# Antibody mutations at the interface with an Lrp family regulator

The target was a DNA-binding transcriptional regulator of the Lrp family from Rhizobiaceae, possibly a single domain of that protein. Its binding site combined helix, strand and loop surfaces, and the binder was an antibody Fv.

Target sequence: MKPIFVQLRCKPGKTYEVADAIYKTELVSELYSTSGEWDLLLKVYISDEAEIGRFVNEKIACIPGIERSLTTITFTAF

Starting Fv: VH: QVQLVQSGAEVKKPGASVKVSCKASGYTFTYFIIHWVRQAPGQGLEWMGYIYPDSGKTKYAQNFQDRVTMTRDTSISTAYMELSRLRSDDTAVYYCARYNLLKGSFGFAYWGQGTTVTVSS VL: DIVMSQSPSSLSASVGDRVTITCKSSQSVYDSGIGRNLLAWYQQKPGKSPKLLIYWASKLASGVPDRFSGSGSGTDFTLTISSLQPEDFATYYCQQQSGYSTFGQGTKLEIK

A model of the two together, with the target as the first chain:
Amino acid sequence: MKPIFVQLRCKPGKTYEVADAIYKTELVSELYSTSGEWDLLLKVYISDEAEIGRFVNEKIACIPGIERSLTTITFTAF
Amino acid sequence: QVQLVQSGAEVKKPGASVKVSCKASGYTFTYFIIHWVRQAPGQGLEWMGYIYPDSGKTKYAQNFQDRVTMTRDTSISTAYMELSRLRSDDTAVYYCARYNLLKGSFGFAYWGQGTTVTVSS
Amino acid sequence: DIVMSQSPSSLSASVGDRVTITCKSSQSVYDSGIGRNLLAWYQQKPGKSPKLLIYWASKLASGVPDRFSGSGSGTDFTLTISSLQPEDFATYYCQQQSGYSTFGQGTKLEIK
Repeated sequence: MKPIFVQLRCKPGKTYEVADAIYKTELVSELYSTSGEWDLLLKVYISDEAEIGRFVNEKIACIPGIERSLTTITFTAF
Repeated sequence: QVQLVQSGAEVKKPGASVKVSCKASGYTFTYFIIHWVRQAPGQGLEWMGYIYPDSGKTKYAQNFQDRVTMTRDTSISTAYMELSRLRSDDTAVYYCARYNLLKGSFGFAYWGQGTTVTVSS
Repeated sequence: DIVMSQSPSSLSASVGDRVTITCKSSQSVYDSGIGRNLLAWYQQKPGKSPKLLIYWASKLASGVPDRFSGSGSGTDFTLTISSLQPEDFATYYCQQQSGYSTFGQGTKLEIK
């Protein structure tokens, strides 16, 4: 398991629908609404067996109402 | 709600094989690894391995590597564990289990009801 | 494989007692990528599937009473029940989750 962070920009008026859909996947450990350029911040623990780019595209970014996403890969927790 | 429902009890002779099923419901089957754990009568829990249903990739505990095969059928949301060349000390309850990654639970939060496998001559 | 050793193998206690169970791993279970000790505790009652109590050594799983707590780091871990209840009669297992998982041999808790 390894943590990644995904930030989402949602279509106008769609943030709560997207958040609900993400919550129902059970893939995210933490889910926040945020101010600024991004609407949602996700902390995701991804299996070592999963490929990160494919995982995000097929399981997260496919959700209707998402305009853009940014994935941040982590190395060490301090 | 997440459920893991396992196949019924099995009675086998030494040298045979057994295949236990674990049917998942209440979530997207391909999203989560399924682990297999067994427990001999009066004994502790023993991890056997896992399968990632999306890719079918597996990882097996070393002492089962030669004898265990884990598979899945994504069309019916079912994982399988097959143990071959059975011995009397393979008599155990076999569980499937899944992680919960949601806030407030990070471990084997979901377990099947268990499948009793008895190996006797 | 990482060997997990629990102590004691069994104990008897009375309702209201403070109970401590220890678990030692043969090598560190700390994951620097996660920043956590990958150590869980389970409760199992006769004829039932195990129930997750504690994850990451010290985090309480959802729906678990706060009389359960976990502590420790690296190789040495402790499960504590602060005030034993009748429903806490069970066997307890620690589990390490780094790569290949392994369980401790269990601690049977009996009510006097």

Residues are numbered sequentially along each chain, without an antibody numbering scheme. The target's site included nonpolar M1 and L27, aromatic Y45, polar S47, and charged E26, E49 and K59. All structures and binding outcomes described here came from computation, and none was measured.

## Heavy-chain Y31→W and Y52→D

Introduced together, heavy-chain Y31→W and Y52→D gave a lower predicted affinity than the starting design, which remained the running best. W31 lay against target T25, L27 and K59, as tyrosine had. Y52 had rested on target E49 and A50, whereas D52 only grazed E49. Replacing a ring with an acid beside a glutamate was a plausible cause, although the mutations were not separated.

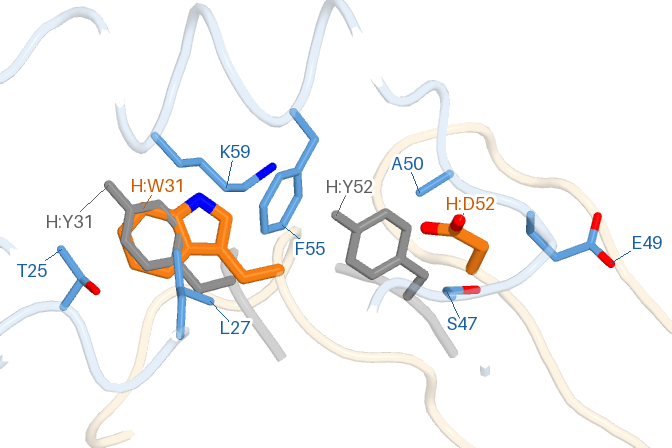
Heavy-chain Y31→W and Y52→D near target T25, L27, E49, A50 and K59, with old side chains gray, new ones orange and target residues blue. Throughout, dashed lines are the polar contacts of just the one model drawn; the text counts only contacts that most of the models share.

## Heavy-chain F106→V

The short version for heavy-chain F106→V was much worse predicted binding. Phenylalanine had nestled against target M1 and Y45, and the mutant could not be placed reliably on the target. Short, branched valine probably could not replace a broad ring against these side chains.

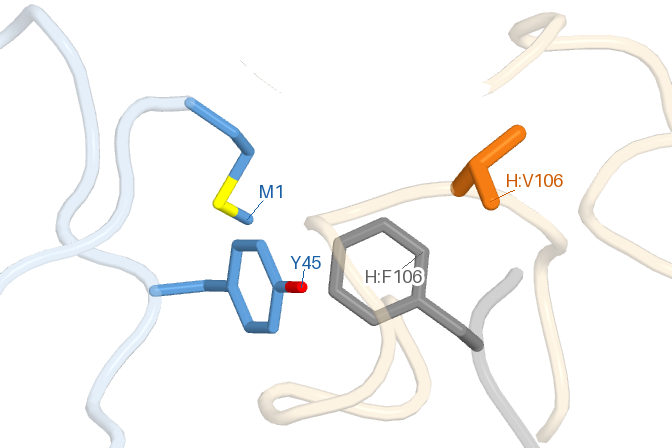
Heavy-chain F106→V, laid onto the earlier design's pose, with target M1 and Y45.

## Heavy-chain S55→N

Heavy-chain S55→N yielded a binder predicted to be tighter, and it became the running best. Serine had made no lasting contact, while asparagine formed a hydrogen bond to the backbone of target E49. The longer amide side chain apparently bridged a gap that the hydroxyl could not.

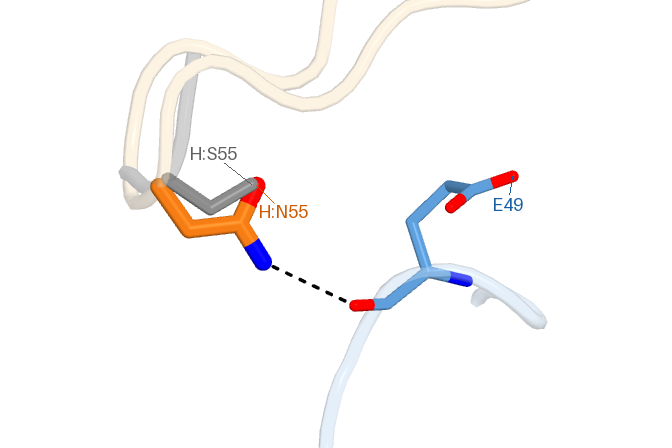
Heavy-chain S55→N beside target E49.

## Heavy-chain F106→L and light-chain G33→I

For heavy-chain F106→L with light-chain G33→I, the direction of predicted binding was steeply downward. In the running best, F106 sat against target M1 and Y45, and G33 skimmed target P3, F75 and A77. The mutant gave no trustworthy model of the complex. Losing the ring, crowding the light-chain loop, or both could have been responsible.

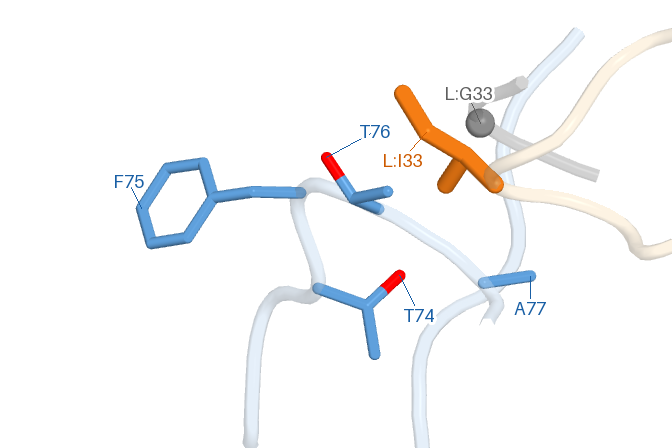
Light-chain G33→I, laid onto the earlier design's pose, with target T74, F75, T76 and A77.

## Heavy-chain Y31→H

Introduced into the binder, heavy-chain Y31→H severely compromised the computed affinity. Tyrosine had covered target T25, L27 and K59, but with histidine the binding arrangement was uncertain. A smaller, more polar ring may have been a poor partner for the leucine and the hydrocarbon stem of the lysine.

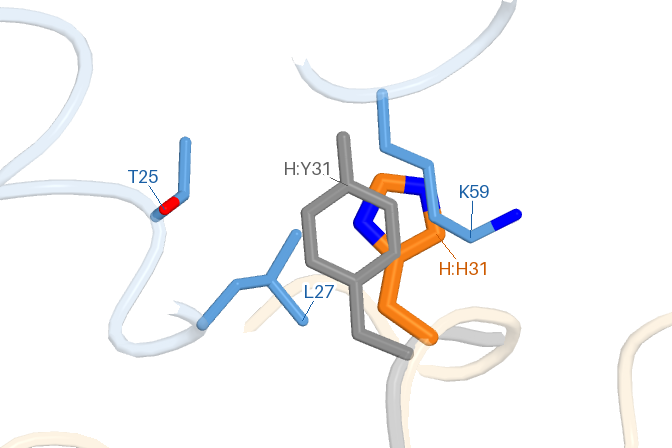
Heavy-chain Y31→H, laid onto the earlier design's pose, with target T25, L27 and K59.

## Heavy-chain G26→S and Y99→L

In short, heavy-chain G26→S with Y99→L meant better predicted binding, and both joined N55 in the running best. Heavy-chain position 26 brushed target E26 before and after. Y99 had leaned on target M1, which L99 touched only lightly in this model. These contacts did not explain the gain, and neither mutation could be credited alone.

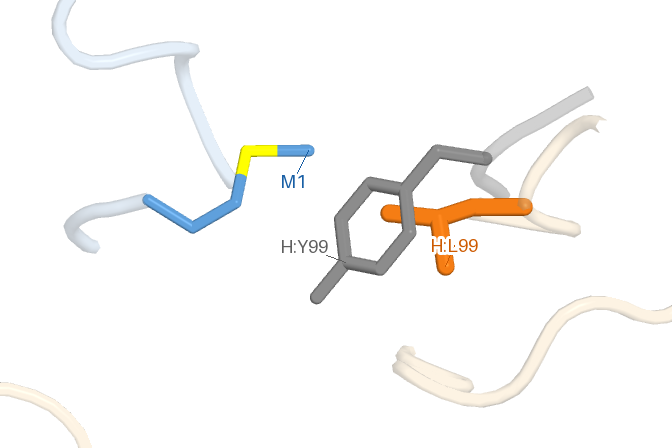
Heavy-chain Y99→L beside target M1.

## Heavy-chain I33→E

Applied to the running best, heavy-chain I33→E yielded a tighter binder in the prediction and was carried forward. Isoleucine had rested against target S47. Glutamate kept that contact and added a hydrogen bond to the serine, and heavy-chain Y52 now met S47 too. A carboxylate can accept a hydrogen bond where a hydrocarbon cannot, which probably suited this polar spot.

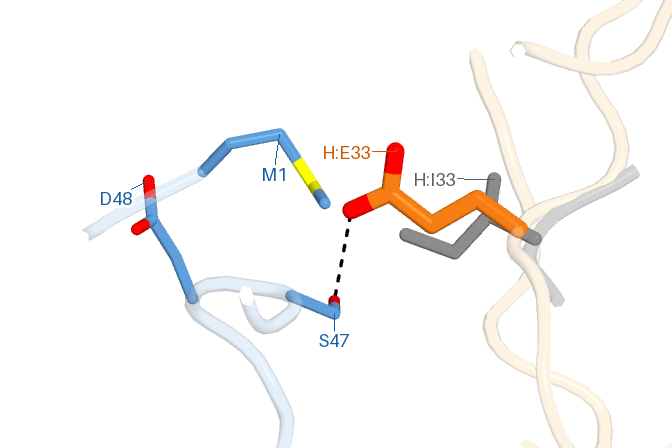
Heavy-chain I33→E with target M1, S47 and D48.

## Heavy-chain Y52→F and light-chain I34→M

With heavy-chain Y52→F and light-chain I34→M, predicted binding moved downward. F52 retained tyrosine's contacts with target S47, E49 and A50 and added F55. M34 kept isoleucine's contact with target Y45 and also reached M1 and K2. The wider contact did not account for the loss. Removing the tyrosine hydroxyl or introducing a flexible methionine might have carried a cost.

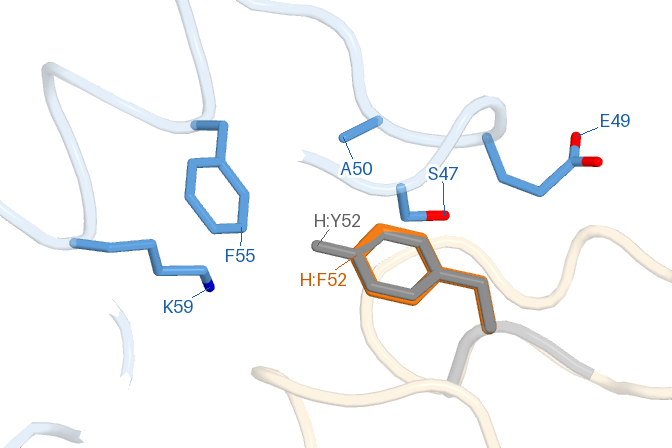
Heavy-chain Y52→F among target S47, E49, A50, F55 and K59.

## Heavy-chain F32→V

Placed in the binder, heavy-chain F32→V reduced the modelled affinity. The ring had lain across target E26 and L27, whereas valine scarcely reached L27. The salt bridges from heavy-chain D54 to target K59 and from heavy-chain R98 to target E26 also disappeared. Heavy-chain T28 and Y31 found new contacts, apparently without compensating. The ring may therefore have both covered the target and positioned its neighbours.

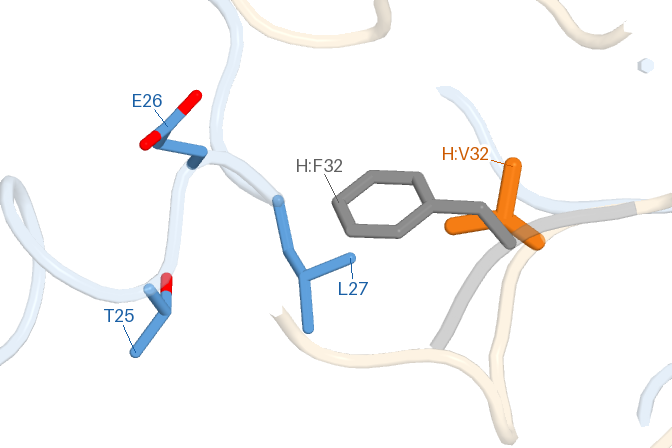
Heavy-chain F32→V with target T25, E26 and L27.

## Heavy-chain T30→L

The short version for heavy-chain T30→L was weaker expected binding. Threonine had just reached target K59, and leucine made no consistent contact. Heavy-chain T28 now engaged K59, while heavy-chain D54 lost its salt bridge to it, and heavy-chain Y31 traded target T25 for F55. The penalty thus seemed indirect, arising from rearrangement around a peripheral residue.

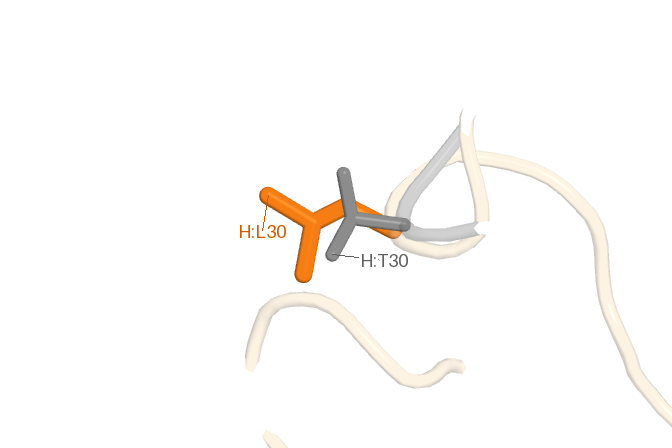
Heavy-chain T30→L, with no target residue close enough to be drawn.

## Heavy-chain N55→L

Heavy-chain N55→L yielded a binder predicted to be looser. Leucine gave up the hydrogen bond to the target E49 backbone and settled against target E51 and R54, while heavy-chain D54 gained a salt bridge to R54. Both serine and leucine lacked the backbone bond and fared worse than asparagine, suggesting that this bond was what mattered.

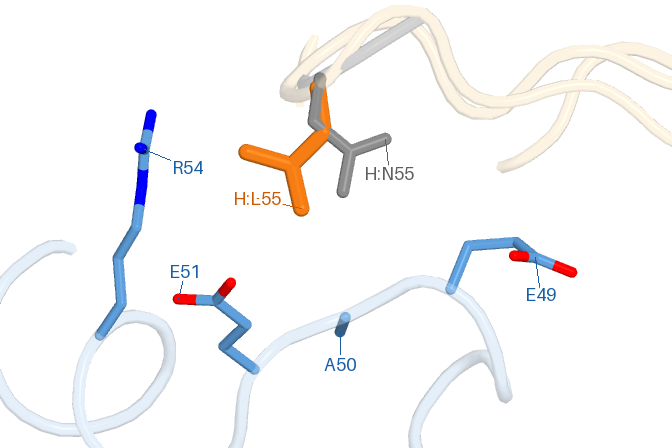
Heavy-chain N55→L with target E49, A50, E51 and R54.

## Heavy-chain R98→N

For heavy-chain R98→N, the direction of computed binding was sharply downward. Arginine had formed a salt bridge with target E26, whereas the shorter, neutral asparagine found no stable partner on the target. Heavy-chain F32 also lost target E26, Y31 lost target T25, and D54 switched its salt bridge from target K59 to R54. Arginine's charge and reach probably anchored this part of the interface.

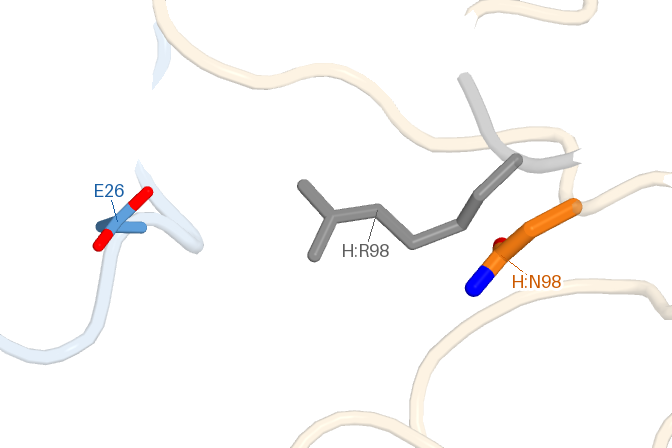
Heavy-chain R98→N beside target E26.

## Light-chain G35→W

Introduced into the running best, light-chain G35→W lowered the predicted affinity. Glycine had made glancing contact with target A77, and tryptophan spread over A77 and F78. Light-chain I34 gained target P3, but heavy-chain F32 lost target L27. The added bulk may have shifted the binder, or the loop may have needed glycine's backbone freedom.

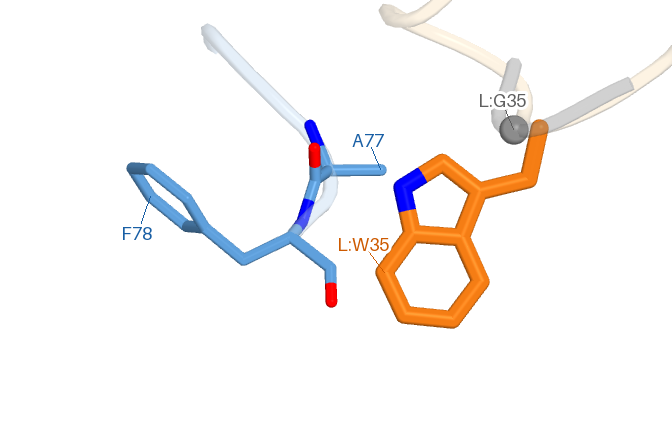
Light-chain G35→W with target A77 and F78.

## Heavy-chain Y50→W and light-chain G33→A

In brief, heavy-chain Y50→W with light-chain G33→A meant far poorer predicted binding. W50 still lay against target E49 but lacked tyrosine's hydrogen bond to it. A33 kept glycine's faint contacts with target P3, F75 and A77 and also brushed T76. The lost bond was a plausible cause, but both mutants that replaced G33 fared very badly, so the glycine might also have mattered.

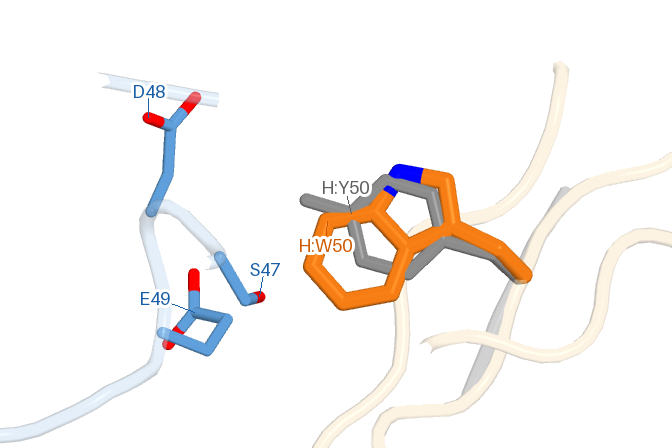
Heavy-chain Y50→W with target S47, D48 and E49.

## Heavy-chain Y31→L

Heavy-chain Y31→L yielded a binder predicted to be about equivalent to the running best, which kept its tyrosine. Leucine held target L27 and K59 but let go of T25. New hydrogen bonds, from heavy-chain T30 to target K59 and between the backbones of heavy-chain G104 and target S29, may have offset that loss. Set beside the histidine mutant, this suggested that nonpolar surface mattered more here than an aromatic ring.

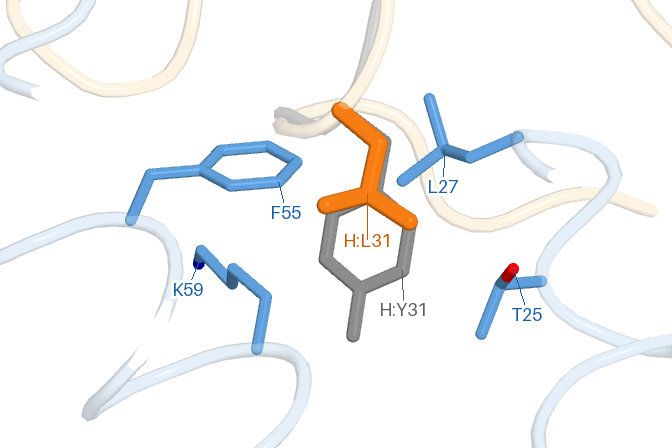
Heavy-chain Y31→L with target T25, L27, F55 and K59.

## The final design: heavy-chain G26→S, I33→E, S55→N and Y99→L

The best design overall carried these four heavy-chain mutations and an unchanged light chain. Its predicted binding was far better than that of the starting design, and its interface was modelled with confidence.

Final Fv: VH: QVQLVQSGAEVKKPGASVKVSCKASSYTFTYFEIHWVRQAPGQGLEWMGYIYPDNGKTKYAQNFQDRVTMTRDTSISTAYMELSRLRSDDTAVYYCARLNLLKGSFGFAYWGQGTTVTVSS VL: DIVMSQSPSSLSASVGDRVTITCKSSQSVYDSGIGRNLLAWYQQKPGKSPKLLIYWASKLASGVPDRFSGSGSGTDFTLTISSLQPEDFATYYCQQQSGYSTFGQGTKLEIK

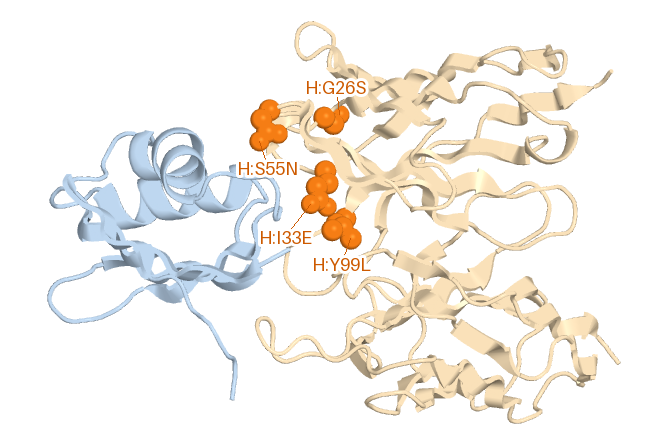
The whole final complex, with the target pale blue, the binder pale orange and side chains that differ from the start as orange spheres.

## What this target wanted from a binder

The predictions favored an interface carried mainly by the heavy chain. They preferred phenylalanine at position 106 against target M1 and Y45, phenylalanine at 32 against target E26 and L27, and tyrosine or leucine at 31 against target L27 and K59. Heavy-chain S26 and L99 were favored as a pair.

Among polar heavy-chain residues, the predictions favored R98 for its salt bridge to target E26, and E33 and N55 for their hydrogen bonds to target S47 and the E49 backbone. Tyrosines at 50 and 52 also seemed worth keeping, though neither was changed alone.

The predictions argued against shrinking the phenylalanines, removing the arginine, or placing histidine at heavy-chain 31 or leucine at heavy-chain 30 or 55. They also disfavored bulk at light-chain G35 and, less certainly, G33. Several mutants touched more of the target yet had weaker predicted binding, so matched chemistry that preserved neighbouring contacts appeared to count for more than added contact alone.